Scientist: A leucine beside an arginine, at the end of a helix, marks this site on phenylalanine--tRNA ligase from Bilateria. The target sequence is: MKRTTKEKDKPLSKYPAVINDISFWLPSENYTENDFYDLVRTIGGDLVEKVDLIDKFEHPKTHKTSHCYRITYRHMERTLSQSEVRRVHQAVQEAAVRLLAVEGRF

Our starting design, a 70-residue minibinder, is: SEIVEAMRKIVEQPPRDVRERLFQKALRRYLKMSPEEAERKFRENAEGLAALLGVSVDELYEIMKRAAAQ

This is the structural model for those sequences.
Amino acid sequence: MKRTTKEKDKPLSKYPAVINDISFWLPSENYTENDFYDLVRTIGGDLVEKVDLIDKFEHPKTHKTSHCYRITYRHMERTLSQSEVRRVHQAVQEAAVRLLAVEGRF
Amino acid sequence: SEIVEAMRKIVEQPPRDVRERLFQKALRRYLKMSPEEAERKFRENAEGLAALLGVSVDELYEIMKRAAAQ
């Protein structure tokens, strides 16, 4: 009995997302949420599906502001490996500290 | 210093894209410090700054050298 080879006509399924959060204390001046969104897009490129600000906190004594962002990593055409996402997310964390002067809460 | 003078000249020009805007924003932050501290911060973060611009660290320093000469 011979199997018929037939290419299935199916809708493309979405590839899995990998979600990583990043939290940090903001510098006293010259930080905007858009700066962070731009940084993540620049470093993450096509691997970044979206970035959401999910929490804001102001320390009651110091008045320092903390932000937490959720980065959804997903590629439109392939599954991302854990190692490449980890590498990109670490690069985002390092760049945020070095270039936006945030203080990591990692 | 040559690096601090370059920073001052670079931030006076309009950025051409997002990468240059972020680069200039970092430089403006450094320029609020003393010249010695500004240079130290630049050198400390040079790898990140170069990666942001899509250049090598050596190319970054050449950019600064040329900017200072203008």

Colleague: That leucine is the target's L99, and the arginine is R98. Another target helix presents the acidic D35 and D38, followed by L39, T42 and I43. The binder meets them with its second and third helices. All structures and binding outcomes here come from modelling, not measurement.

Scientist: Each round changes the best binder so far, the baseline. Is binding better after N45->D, or not?

Colleague: Better, the prediction says. N45, in helix 3, rests against the target's R98. Aspartate is similar in size but negative, and forms a salt bridge with it, the likely source of the gain. D45 joins the baseline.

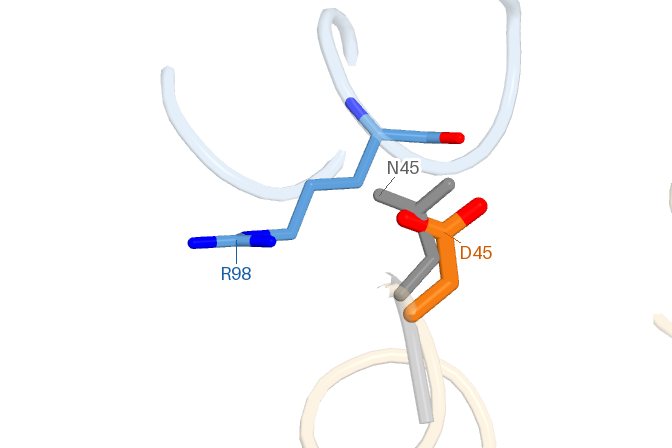
N45->D beside R98, with the old side chain gray, the new one orange and target residues blue. Here and below, any dashes link polar atoms that lie close in one sampled model; the discussion ignores those that don't recur across predictions.

Scientist: What does R8->K + L49->F do to binding?

Colleague: It reduces predicted binding, so the baseline stays. Position 8, in helix 1, has no lasting target contact either way. In helix 3, F49 lies against the target's L99 as leucine did, but the binder's E44 loses a backbone hydrogen bond to R98. The ring may shift the helix, though neither change is tested alone.

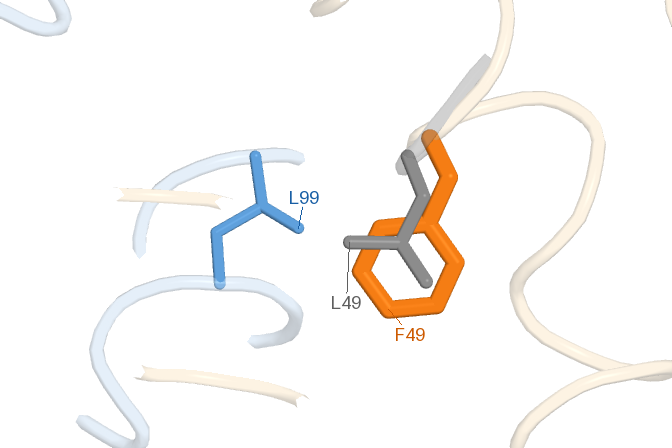
L49->F beside the target's L99.

Scientist: Does G48->A represent an improvement?

Colleague: Yes, a predicted improvement, and it is kept. Glycine in helix 3 only grazes the target's L99, while alanine's methyl group nestles against R98 and L99. Alanine also favors helices. Those benefits apparently outweigh the binder's K41 now approaching the like-charged R98.

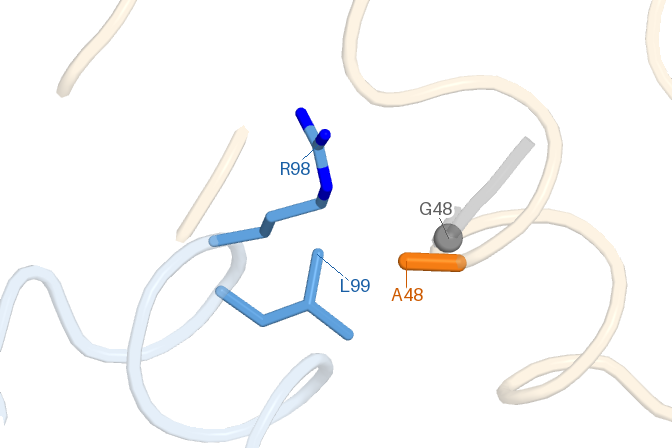
G48->A beside the target's R98 and L99.

Scientist: Is binding better after R29->K?

Colleague: No, it is predicted to be worse. The binder's R29, in helix 2, hydrogen-bonds to the backbone of the target's L99 and lies against L100 and A101. Lysine keeps the charge but merely brushes R98 and L99, suggesting that arginine's reach and hydrogen bonding matter. R29 stays.

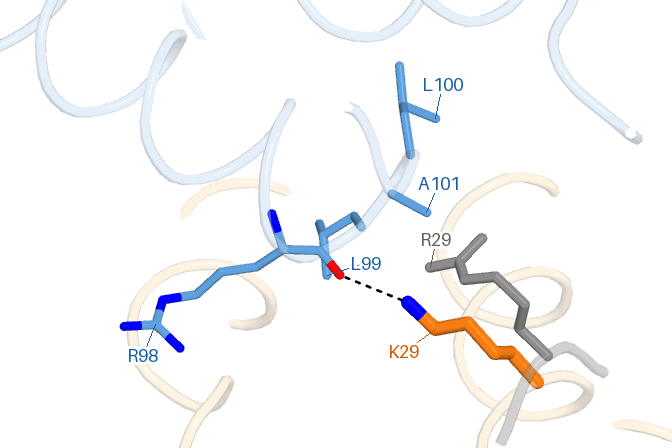
R29->K near the target's R98, L99, L100 and A101.

Scientist: Summarise the consequence of L22->G.

Colleague: Greatly reduced binding in the prediction. L22, in helix 2, sits against the target's D35, D38 and L39. With glycine, the model finds no reliable placement for the binder. Removing the side chain probably leaves a hollow and loosens the helix. We keep leucine.

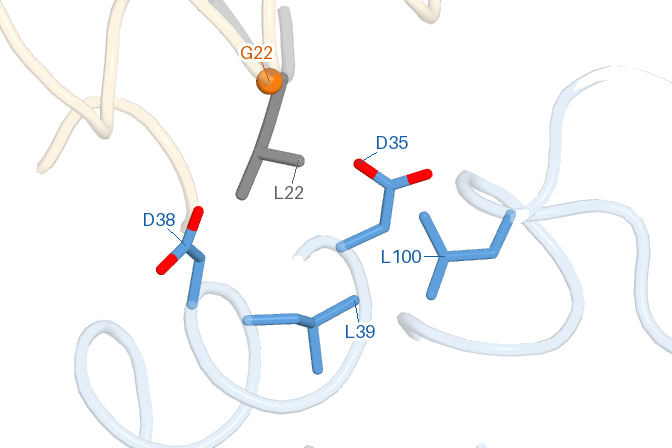
L22->G near the target's D35, D38, L39 and L100.

Scientist: Is R29->I an improvement?

Colleague: No, a predicted regression, so it is dropped. Isoleucine still touches the target's L100 and A101 but cannot supply the hydrogen bond to L99, and the binder's A48 loses contact with R98. Nonpolar contact alone seems insufficient here.

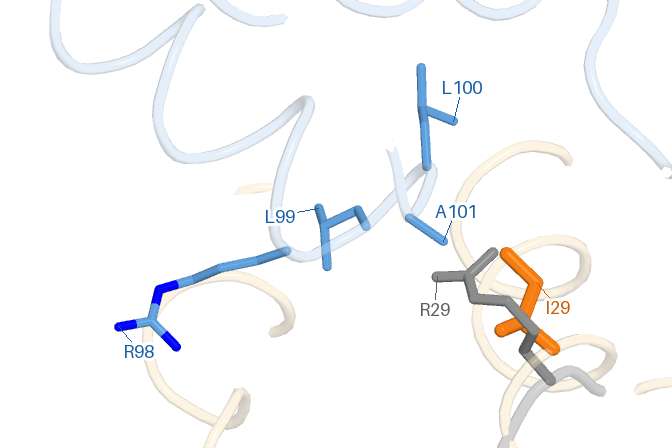
R29->I near the target's R98, L99, L100 and A101.

Scientist: Is binding better after L22->F + E44->A + D45->K, or not?

Colleague: It's far worse by prediction, and all are discarded. No trustworthy bound arrangement emerges, so the new contacts are unknown. Phenylalanine may crowd the space L22 fills, and K45 would put a positive charge where aspartate pairs with the target's R98. E44 had bonded to R98 through backbone. The blame cannot be divided.

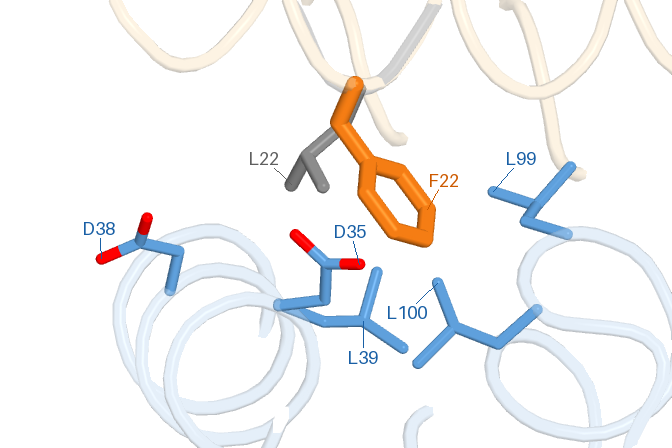
L22->F, laid onto the earlier design's pose, near the target's D35, D38, L39, L99 and L100.

Scientist: What is the binding consequence of R29->Q?

Colleague: Reduced predicted binding. Glutamine can form hydrogen bonds, but it is shorter and neutral. It only skims the target's N30, giving up arginine's contacts with L99, L100 and A101. The baseline stands.

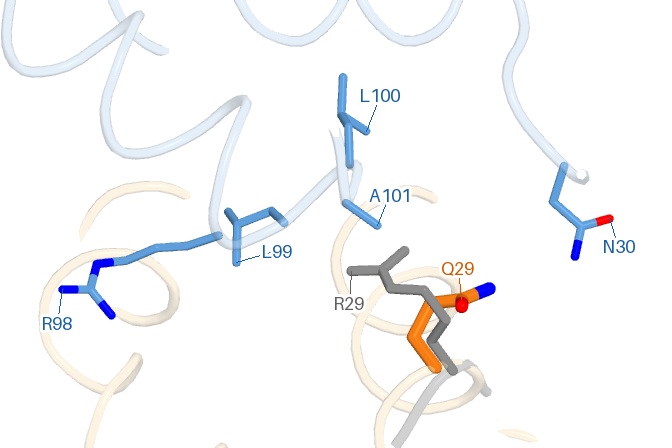
R29->Q near the target's N30, R98, L99, L100 and A101.

Scientist: Does A48->V + A51->L improve binding?

Colleague: Yes, in the prediction, and both enter the baseline. Valine keeps alanine's contacts with the target's R98 and L99 and adds E94 and A95. A turn further along helix 3, A51 has no consistent partner, whereas leucine reaches the target's I43. Both cover more surface, so either could be responsible.

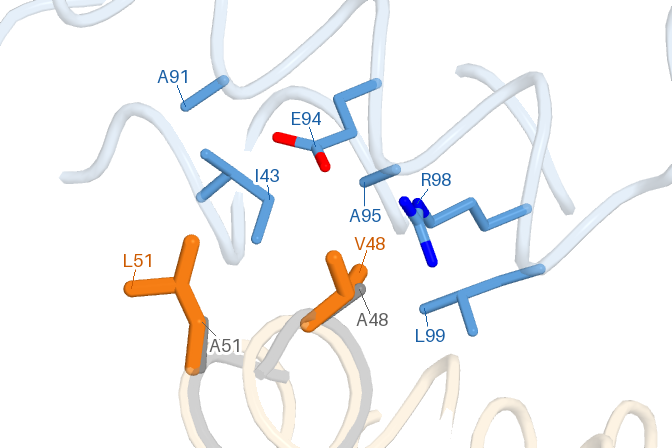
A48->V + A51->L near the target's I43, A91, E94, A95, R98 and L99.

Scientist: Is binding better after R19->E + A26->H?

Colleague: No, it is modelled as much worse, and neither is kept. Both lie in helix 2. E19 touches the target's T42 as arginine did. A26 hardly reaches L99, while histidine presses against it and hydrogen-bonds to its backbone. These contacts don't explain the drop. Possibly the new negative charge is unwelcome near the acidic target helix, or the ring is too bulky.

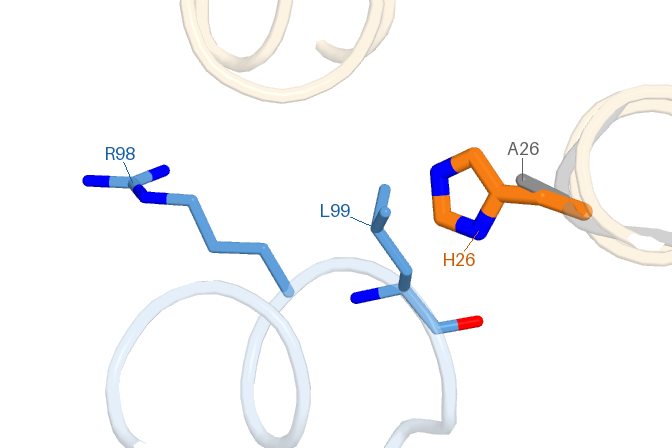
A26->H beside the target's R98 and L99.

Scientist: Summarise the effect of V18->K + R29->M.

Colleague: Predicted binding is essentially unaltered, so the baseline remains. In helix 2, K18 keeps valine's contact with the target's D38 and adds a salt bridge. M29 loses the hydrogen bond to L99 and only lightly meets R98, L99 and A101. A gain and a loss may be cancelling.

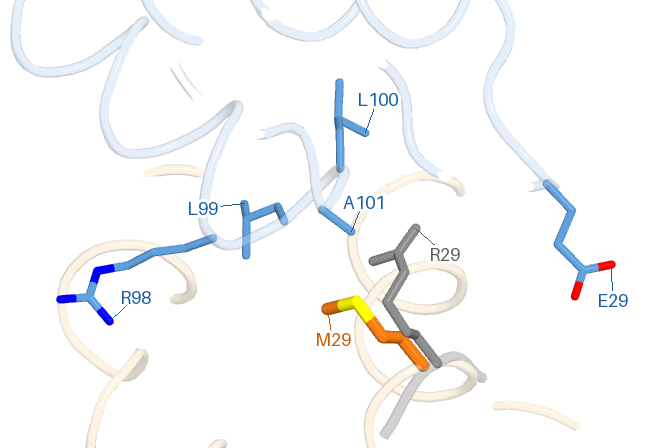
R29->M near the target's E29, R98, L99, L100 and A101.

Scientist: Does L51->F represent an improvement?

Colleague: No, the model gives a regression, and leucine stays. Both side chains lie against the target's I43, so the contacts offer no clear explanation. Flexible leucine may fit that surface better than a flat, larger ring.

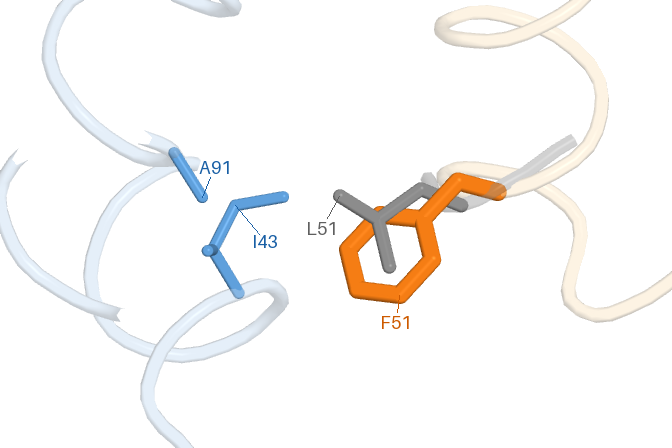
L51->F near the target's I43 and A91.

Scientist: Is binding better after R21->Y + K32->L + E44->Q, or not?

Colleague: Not better, but worse in the prediction, so we leave these out. R21, in helix 2, forms salt bridges with the target's D35 and D38, whereas tyrosine only touches and hydrogen-bonds to D35. Further along, L32 loses lysine's salt bridge to the target's E29. Q44 retains the backbone bond to R98. The lost charge pairs are the likely cost.

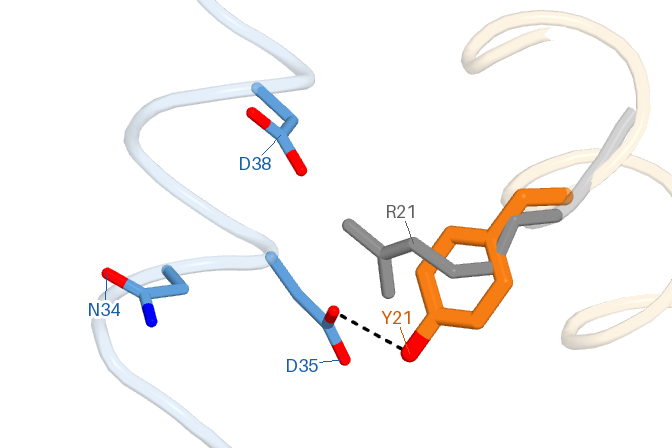
R21->Y near the target's N34, D35 and D38.

Scientist: What does V18->P + A26->T + V48->A do to binding?

Colleague: It enhances predicted binding, and all are carried forward. Proline touches the target's D38 as valine did. Threonine, unlike A26, sits firmly against L99 and hydrogen-bonds to its backbone. A48 gives up E94 and A95 but holds R98 and L99, while the binder's R29 loses L100. Threonine is a plausible contributor, though it is not isolated, and histidine made the same bond in a variant that fared poorly.

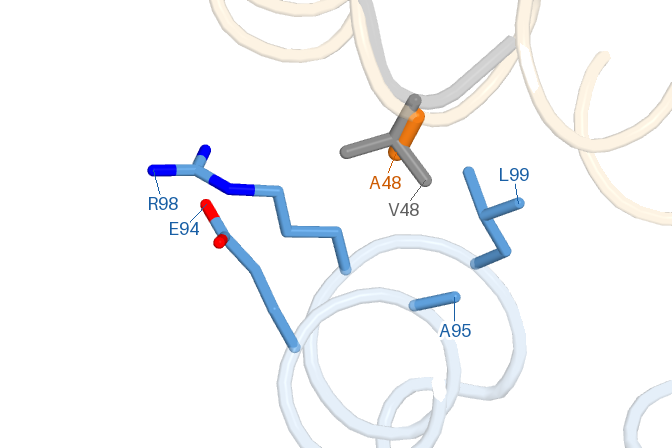
V48->A near the target's E94, A95, R98 and L99.

Scientist: Is L22->N an improvement?

Colleague: No, a large predicted regression, and it is dropped. Asparagine hydrogen-bonds to the backbone of the target's D35 but loses leucine's snug fit against D35, D38 and L39. Despite its acidic neighbors, this spot appears to need a nonpolar side chain.

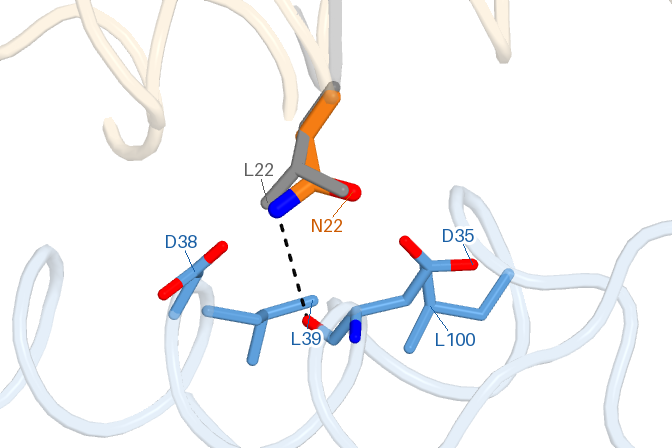
L22->N near the target's D35, D38, L39 and L100.

Scientist: Is binding better after Q13->S + T26->F + L51->K?

Colleague: No, it is predicted to be far worse, so the baseline holds. Loop position 13 stays clear of the target. F26 touches the target's L99 and L100 but loses threonine's hydrogen bond, and K51 lets go of I43. The binder's R29 finds N30 and D35, while P18 loses D38, and R21 and L22 lose D35. The ring may displace helix 2, but the changes cannot be separated.

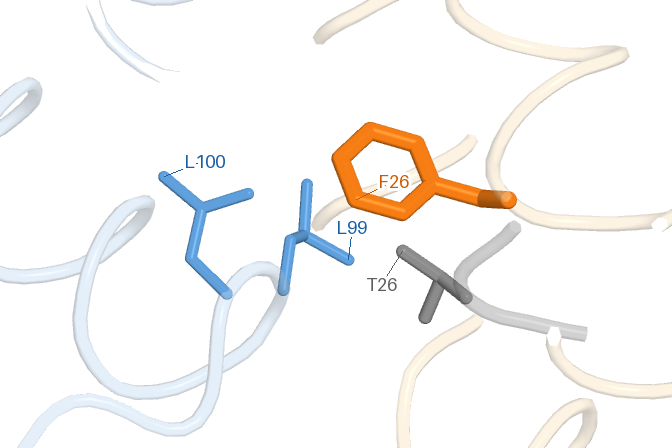
T26->F beside the target's L99 and L100.

Scientist: Which design comes out best overall?

Colleague: The one carrying V18->P + A26->T + N45->D + G48->A + A51->L. It has a confidently modelled interface and is predicted to bind far better than the start: SEIVEAMRKIVEQPPRDPRERLFQKTLRRYLKMSPEEAERKFREDAEALALLLGVSVDELYEIMKRAAAQ

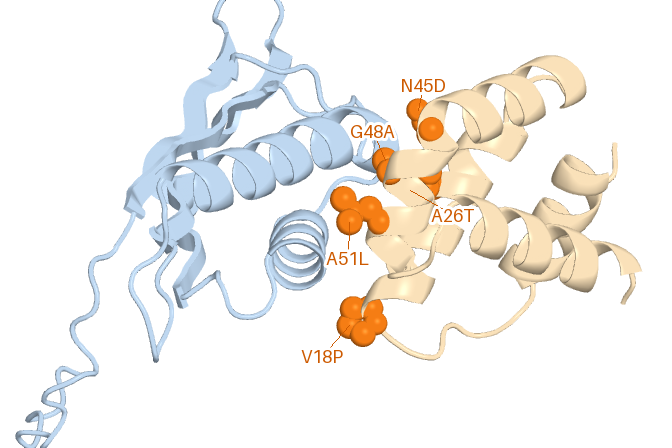
The final complex, with the target pale blue, the binder pale orange and side chains that differ from the start as orange spheres.

Scientist: So what does this target want from a binder?

Colleague: The predictions favor close nonpolar packing bordered by complementary charges. Leucine at binder position 22 fits against the target's D35, D38 and L39, and leucine at 51 covers I43. The binder's T26, L49, L52 and a small side chain at 48, alanine or valine, surround the target's L99.

For the polar contacts, they favor aspartate at 45 facing the target's R98, and arginine at 29 reaching the backbone nearby, at R98 in the final model. The binder's R21 and K25 meet the acidic patch around D35, and R19 rests on T42.

They argue against glycine or asparagine at 22, lysine, isoleucine or glutamine at 29, and phenylalanine at 51. Less certainly, since these changes come in groups, avoid rings at 22, 26 and 49, reversing the charge at 19 or 45, and removing positive charges that face the target's acids.